The binder covered a surface of the Variovorax outer membrane surface antigen where helices and strands present aromatic and aliphatic side chains among polar ones. It was a nanobody, numbered here sequentially along its chain rather than by an antibody convention. All structures and binding outcomes were computed and would need confirming by experiment.

Target sequence: MHRSEGIRWLVAAAAALVTMSADARPMDFYNGIRDQPITRFSKADVDVMTKTINKALDGEDGVTTKWESGSNASGSVTPSKDPKGRPGCKLARVENRHGSLQNAGDYIFCRNKSTAKGAPPWQVVGPWSGN

Starting nanobody: QVQLVESGGGLVQAGGSLRLSCAASGITFSAFAMGWYRQAPGKERELVAGILAVLFYVYYADSVKGRFTISRDNAKNTVYLQMNSLKPEDTAVYYCAAPKGIWEGDPYWGQGTQVTVSS

This is the structural model for those sequences.
């Protein structure tokens, strides 16, 4: 049920029509990346994706781990060797889809040194653009 | 509890470079998207660059593409903005922001750092 944002609500708040600072959402951080599947994922979808990434990175290089969440979110993760050979690091191809939106990218992940408690097992270090 | 602290602003001549840093505390930094916004006098705050948490997918406003580079270091809980080929039009207060989630509410904001580009 995604209503509803509101342009129609402005009728009820006619006095605020001109100075819609709350509605101007200075925090529309995601507006510039809304065409990417991950901006459409729910928290549950992100949790499934994150779990899958960690599982794939703990697994064998070259083996693709797929995931699905709800009716619209899915993806896959395929780890491989870090091209720069950094200790404790891997490259992973990460594919994401939400409905008709999809993308893929390559990312470097490294083991978190403080995995003793609560810390995530792997941290993304950055995208990999080749070289 | 949550703090975002920007640094690296200053006065620079047109064509010069600056590197902004934003150190985060009180959040699980690796789980947050990070953004740089700027606000020039008399203008609305605008998104300049953003970087997603897990995938490091990046966004740049058209006015800064090719000149600015956003990056993050999850081990240091820090996001950076490398600003090259600066123009007087880049003069603004630059703010670091950590959206609470693509599904929720107002982000956390830093207090900002002034960047002034003289011609």
């Amino acid at each position: 049920m995604h209503r509803s944002e509101g342009i129609r609500w402005l009728v009820a708040a006619a006095a605020a029509l001109v100075t819609m600072s709350a509605d101007a959402r200075p925090m529309d951080f995601y507006n510039g990346i809304r065409d990417q599947p991950i901006t459409r994922f729910s928290k549950a979808d992100v949790d499934v994706m994150t779990k899958t990434i960690n599982k794939a990175l703990d697994g064998e290089d070259g083996v693709t781990t797929k995931w699905e969440s709800g009716s619209n979110a899915s993806g896959s993760v395929t780890p491989s060797k870090d091209p720069k050979g950094r200790p404790g690091c891997k490259l992973a191809r990460v594919e994401n889809r939400h409905g008709s939106l999809q993308n893929a990218g390559d990312y470097i992940f490294c083991r978190n040194k403080s995995t003793a408690k609560g810390a995530p097992p792997w941290q993304v270090v950055g995208p990999w653009s080749g070289n | 509890q949550v703090q975002l602290v920007e640094s690296g602003g200053g006065l620079v001549q047109a064509g010069g470079s600056l590197r902004l840093s934003c150190a985060a505390s009180g959040i699980t930094f690796s789980a947050f998207a990070m953004g740089w916004y700027r606000q020039a006098p008399g203008k609305e705050r605008e998104l300049v660059a953003g970087i997603l948490a897990v995938l490091f997918y990046v966004y740049y406003a058209d006015s800064v593409k090719g000149r600015f580079t956003i990056s993050r270091d999850n081990a240091k809980n820090t996001v950076y903005l490398q600003m090259n080929s600066l123009k007087p039009e880049d003069t603004a207060v630059y703010y670091c922001a950590a959206p609470k989630g693509i599904w929720e509410g107002d982000p956390y904001w830093g207090q900002g750092t002034q960047v002034t580009v003289s011609s």

At the start, binder A33, L47 and P99 gathered around target F29, whose backbone accepted a hydrogen bond from binder Y37. CDR2 stretched from target Y30 and I33 to the strands, while CDR3 met target Y30 and F41. Each mutant was made from the best design so far and compared with it.

L52K gave a worse predicted binder. In CDR2, L52 had rested against target Y30, I33 and I38, and the lysine mutant could not be placed reliably on the target. Burying a charge among those largely nonpolar side chains was the likely cost.

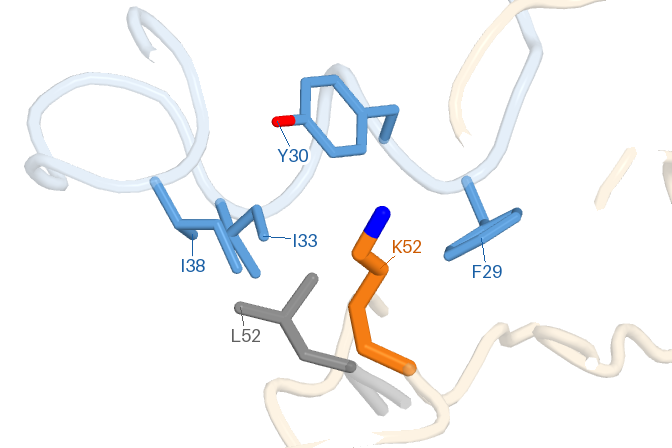
L52K beside target F29, Y30, I33 and I38, with the old side chain in gray, the new one in orange and target residues in blue. In every panel, a dashed line is a polar contact in that particular model; some don't hold up in repeat predictions, and the text doesn't count them.

Given G50R/F56Y, the model expected diminished binding. Both mutations lay in CDR2, where G50 had grazed target F29 and F56 had lain against target V124 and V125. No dependable pose emerged. Arginine may have crowded the interface, but its effect could not be separated from that of the added tyrosine hydroxyl.

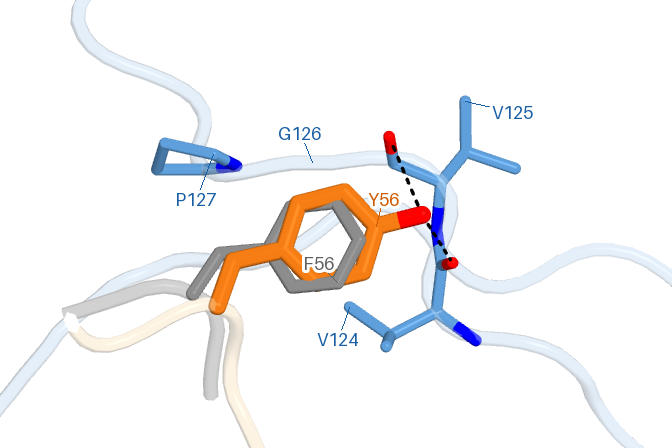
F56Y beside target V124, V125, G126 and P127.

The predicted interaction between the target and the G50Y mutant suffered. The glycine's light touch on target F29 again gave way to an uncertain placement. Both mutants with a large residue at binder position 50 fared worse, suggesting little room there for a side chain.

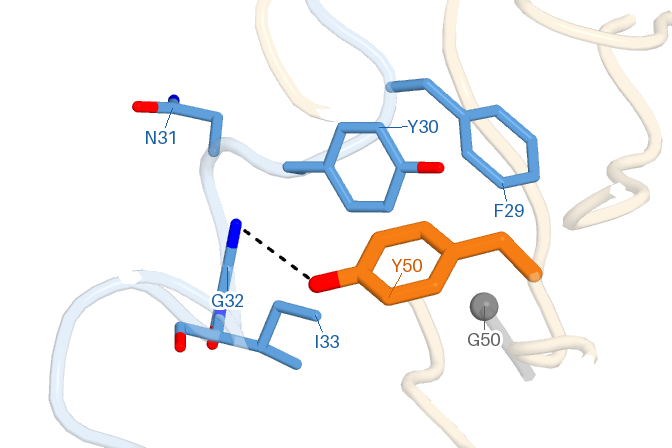
G50Y beside the target stretch from F29 to I33.

With A33L/A97L, binding was likely to be comparable. In CDR1, A33 had touched target F29 and Y30, whereas leucine touched P26 and F29 in a shifted pose. Binder position 97 made no lasting contact either way. Binder F32 gained target I38 and V46, and binder I102 reached target K43, but binder L52 lost target I33. The exchanges apparently balanced, and the pair was not kept.

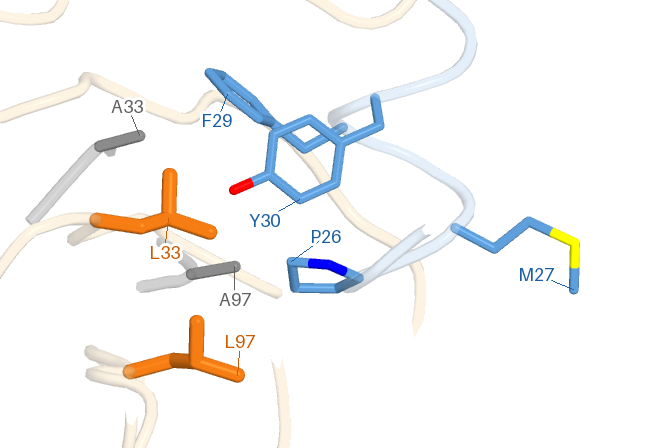
A33L/A97L with target P26, M27, F29 and Y30.

P99H brought essentially no change in predicted binding. Histidine at this CDR3 position leaned on target F29 as proline had. Binder L52 traded target I38 for F29, binder A33 lost target Y30, and binder W103 lost its hydrogen bond to the target F41 backbone. The site seemed to accept either ring, and proline stayed.

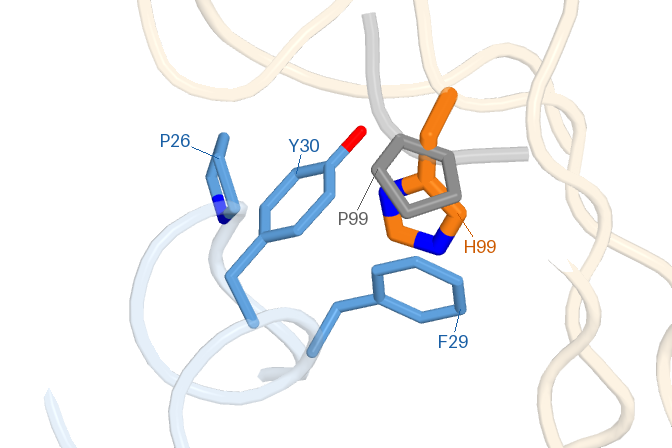
P99H beside target P26, F29 and Y30.

Given I102L, binding was expected to remain about the same. Leucine preserved this CDR3 residue's contact with target Y30, though not its backbone hydrogen bond. The pose moved, separating binder L55 from target V94 and breaking the bond between binder W103 and target F41. The contacts did not explain why these losses cost so little. Isoleucine was retained.

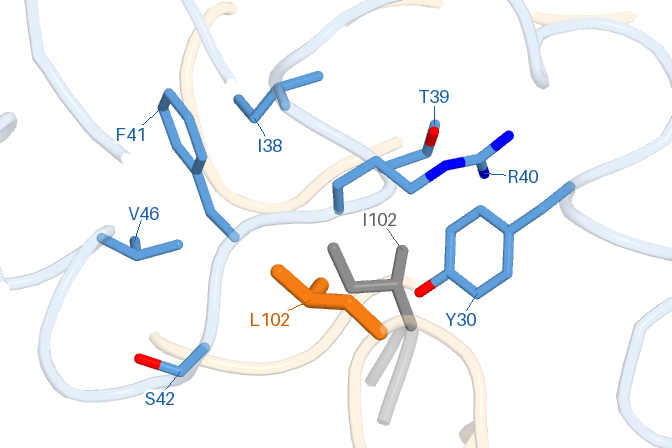
I102L among target Y30, I38, F41 and V46.

The modelled interaction with the F56M mutant was largely unaffected. Methionine lay against target V124 and V125 just as phenylalanine had, suggesting that a flexible hydrophobic chain could stand in for the ring on this strand. With no clear gain, it was not carried forward.

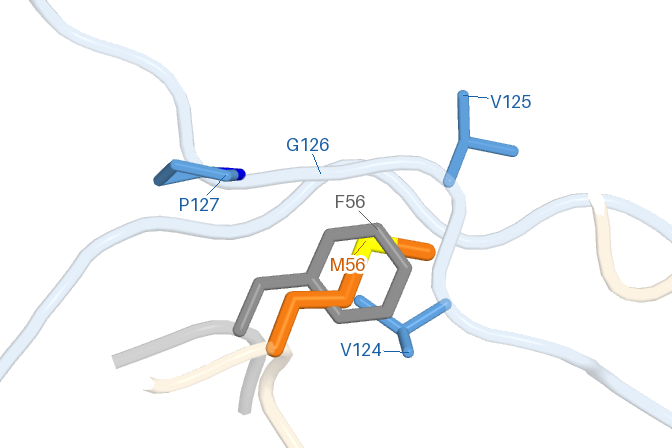
F56M beside target V124, V125, G126 and P127.

With L52K/I102L, binding was predicted to be poorer. Both original residues had touched target Y30, and the mutant had no trustworthy pose. Since I102L alone had been neutral and L52K alone harmful, the lysine was the probable cause.

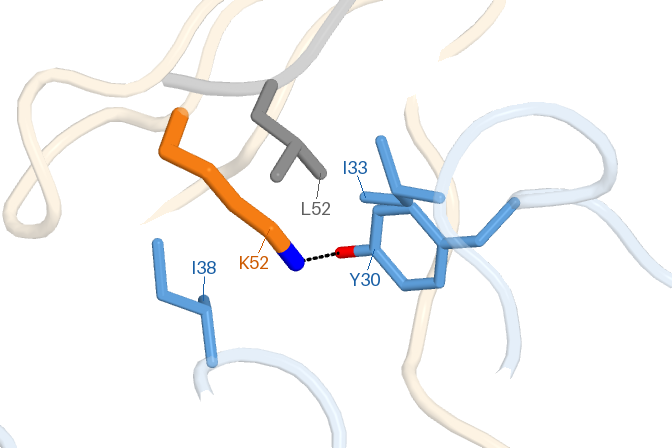
L52K beside target Y30, I33 and I38.

A33P produced a worse binder in the prediction. Alanine's contacts with target F29 and Y30 gave way to an ill-defined complex. Leucine had been tolerated here in a double mutant, so size alone was an unlikely explanation. Proline, which restricts the backbone and lacks an amide hydrogen, may have distorted the end of CDR1.

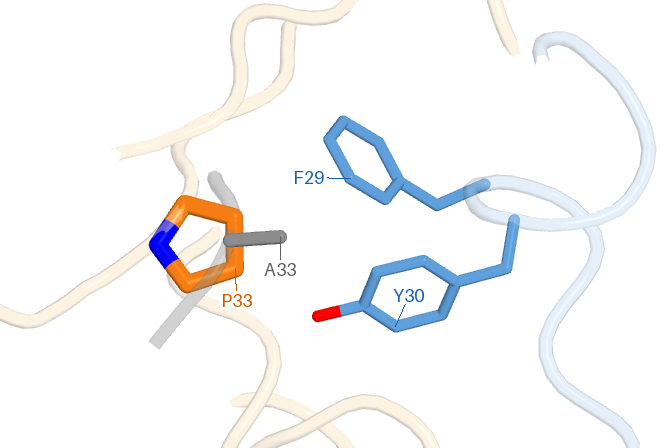
A33P beside target F29 and Y30.

Given Y57I, the model expected improved binding. The CDR2 tyrosine had touched and hydrogen-bonded to target Q36, whereas isoleucine only brushed target I33, Q36 and I38. The pose shifted, bringing binder L47 onto target D28 and binder L52 onto target F29, while binder A33 left target Y30. The smaller side chain may have let its neighbours settle more favorably, outweighing the lost hydrogen bond. This became the best design so far.

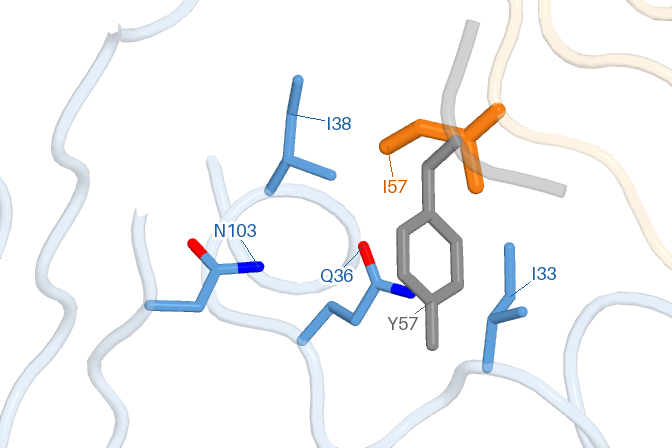
Y57I beside target I33, Q36, I38 and N103.

The computed interaction between the target and the L55F/G105D mutant benefited. In CDR2, L55 had by then been touching target I38 and Y107; phenylalanine kept both and added M49, V94 and N96, apparently filling a mostly hydrophobic site more fully. In CDR3, G105 had made no persistent contact, while aspartate formed a salt bridge with target R25.

The pose also shifted. Binder F56 reached target P127 and framework N74 touched and hydrogen-bonded to target Q123, although binder I102 no longer rested on target Y30. Either mutation could have supplied the gain, and neither was tested alone. Both were carried forward with Y57I.

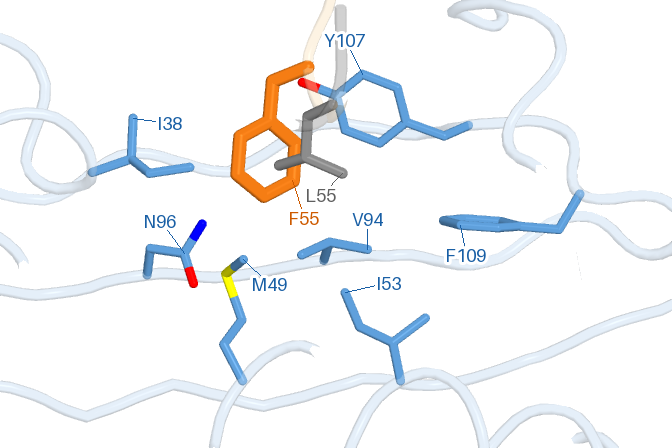
L55F among target I38, M49, V94, N96 and Y107.

With V58I/Y59E, binding was predicted to be far poorer. In CDR2, V58 had only skimmed target I33, while Y59 had covered target F29 and G32. The mutant found no convincing placement. Replacing an aromatic ring with a carboxylate beside a nonpolar patch seemed the likelier problem, though V58I could not be cleared.

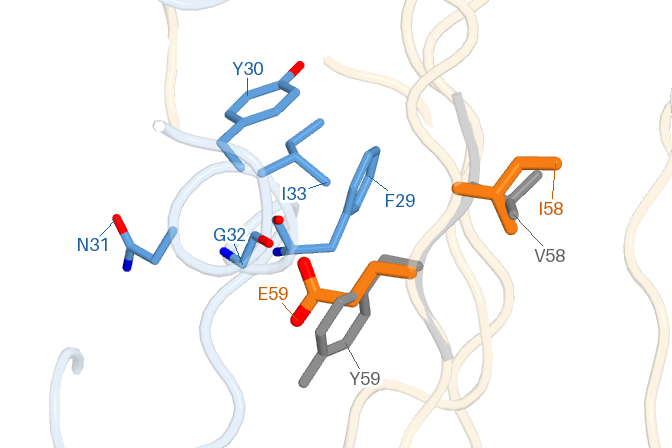
V58I/Y59E, laid onto the earlier design's pose, beside the target stretch from F29 to I33.

A98S yielded a far better predicted binder. Neither alanine nor serine at this position near the base of CDR3 held a contact with the target. The gains appeared in the framework, where binder Y37 met target A24 and R25, and binder E44 met target A22. The hydroxyl may have altered how CDR3 sat against the framework, but the contacts did not establish a mechanism. A98S joined the best design so far.

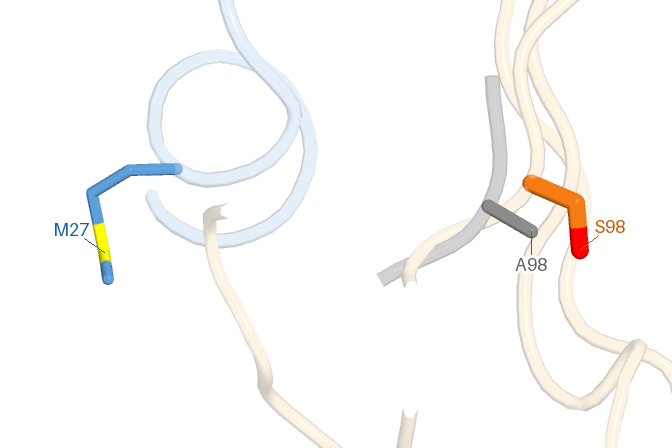
A98S with target M27.

Given L52I, the model expected greatly diminished binding. Leucine had touched target F29 and I33; isoleucine added Y30 and I38, and binder W103 gained contact with target F41 and S42. Farther out, however, the binder's own F29 left target P120, binder E44 no longer rested on target A22, and binder R45 lost its backbone hydrogen bond to target D23. Branching nearer the backbone may have disturbed the wider fit despite the richer local packing. Leucine stayed.

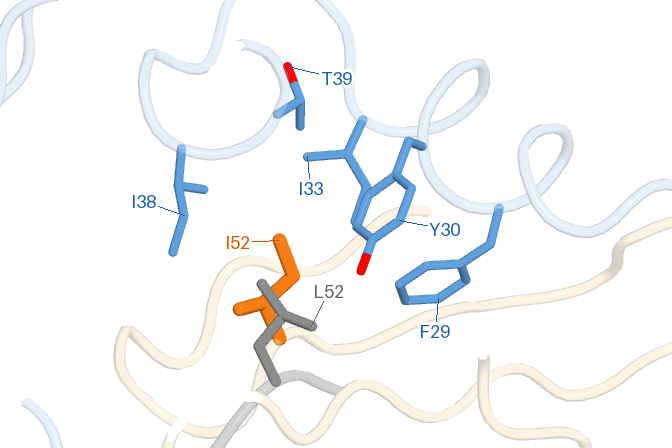
L52I among target F29, Y30, I33, I38 and T39.

The predicted interaction with the E104G mutant suffered badly. This CDR3 glutamate had formed a salt bridge with target K43 and a backbone hydrogen bond to target Y30. Glycine made neither and only grazed target M27. Binder Y37 gained target P26, but binder E44 and R45 lost contacts with target A22 and D23. Removing the charge pair and loosening the loop probably both contributed.

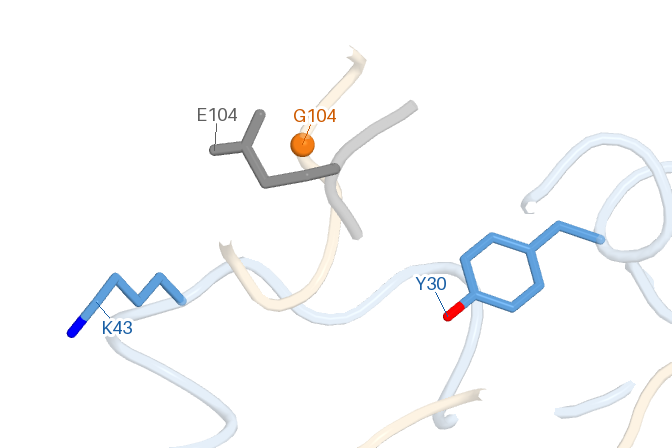
E104G beside target Y30 and K43.

With F32L, binding was expected to be comparable. The CDR1 phenylalanine had made only glancing contact with target I38 and V46. Leucine made none that lasted, while binder A33 regained target Y30. The ring appeared to contribute little in this pose, and the mutation was not adopted.

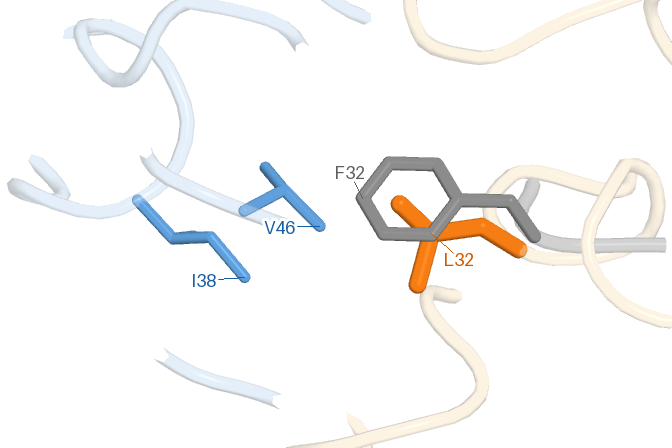
F32L beside target I38 and V46.

F56N made a far worse predicted binder. Phenylalanine had spanned target V124 through P127, whereas asparagine reached only V124 and V125, adding a hydrogen bond to the V125 backbone. In the shifted pose, binder Y37 exchanged target A24 and R25 for M27, and binder R45 lost its bond to target D23. New contacts from binder A33 to target Y30 and binder E44 to target D23 did not compensate. Together with the earlier tolerance of methionine, this suggested that hydrophobic coverage mattered more here than a hydrogen bond.

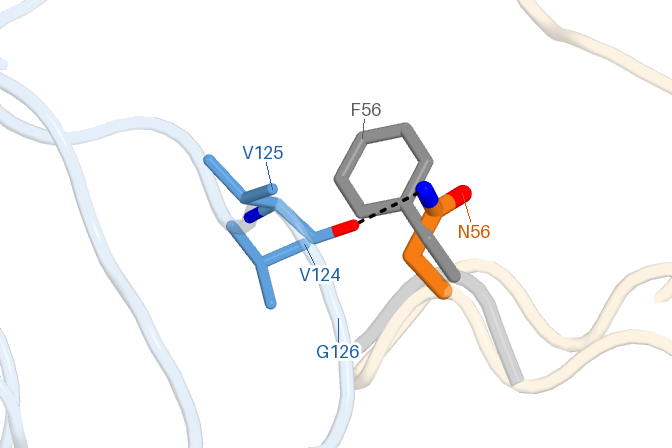
F56N beside target V124, V125 and G126, with the old binder laid onto the new pose.

The best design overall carried L55F/Y57I/A98S/G105D. It was predicted to bind far better than the starting nanobody, and its interface was modelled with confidence.

Final nanobody: QVQLVESGGGLVQAGGSLRLSCAASGITFSAFAMGWYRQAPGKERELVAGILAVFFIVYYADSVKGRFTISRDNAKNTVYLQMNSLKPEDTAVYYCASPKGIWEDDPYWGQGTQVTVSS

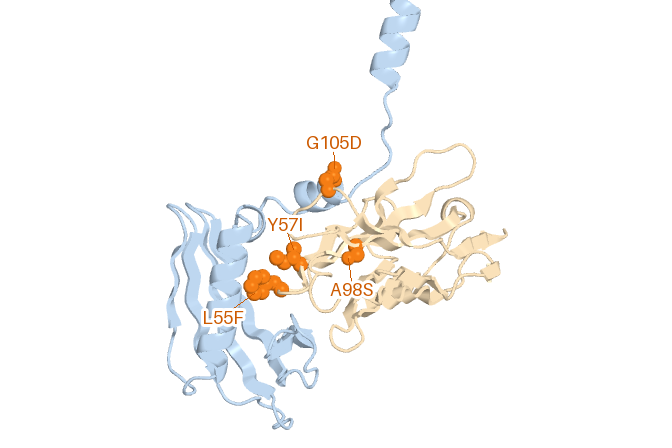
The whole final complex, with the target in pale blue, the binder in pale orange and the side chains of L55F/Y57I/A98S/G105D as orange spheres.

The predictions favored a hydrophobic CDR2 bridging the target's helices and strands. Binder L52 and Y59 covered the patch around target F29, with a compact aliphatic residue at binder position 57 beside target I33 and Q36. Large nonpolar side chains suited binder position 55, facing target M49, V94 and Y107, and position 56, along target V124 to P127. In CDR3, W103 lay against target Y30, I38 and T39, while acidic E104 and D105 paired with target K43 and R25, although D105 and F55 were only assessed together. Serine was favored at binder position 98, where it accompanied more framework contact with the target loop from A22 to R25.

The predictions argued against bulk at binder position 50, lysine or isoleucine at 52, proline at 33, a small polar residue at 56, glycine at 104 and, less certainly, an acid at 59. They favored keeping the nonpolar centre, the flanking salt bridges and the framework contacts together over gaining a local contact at their expense.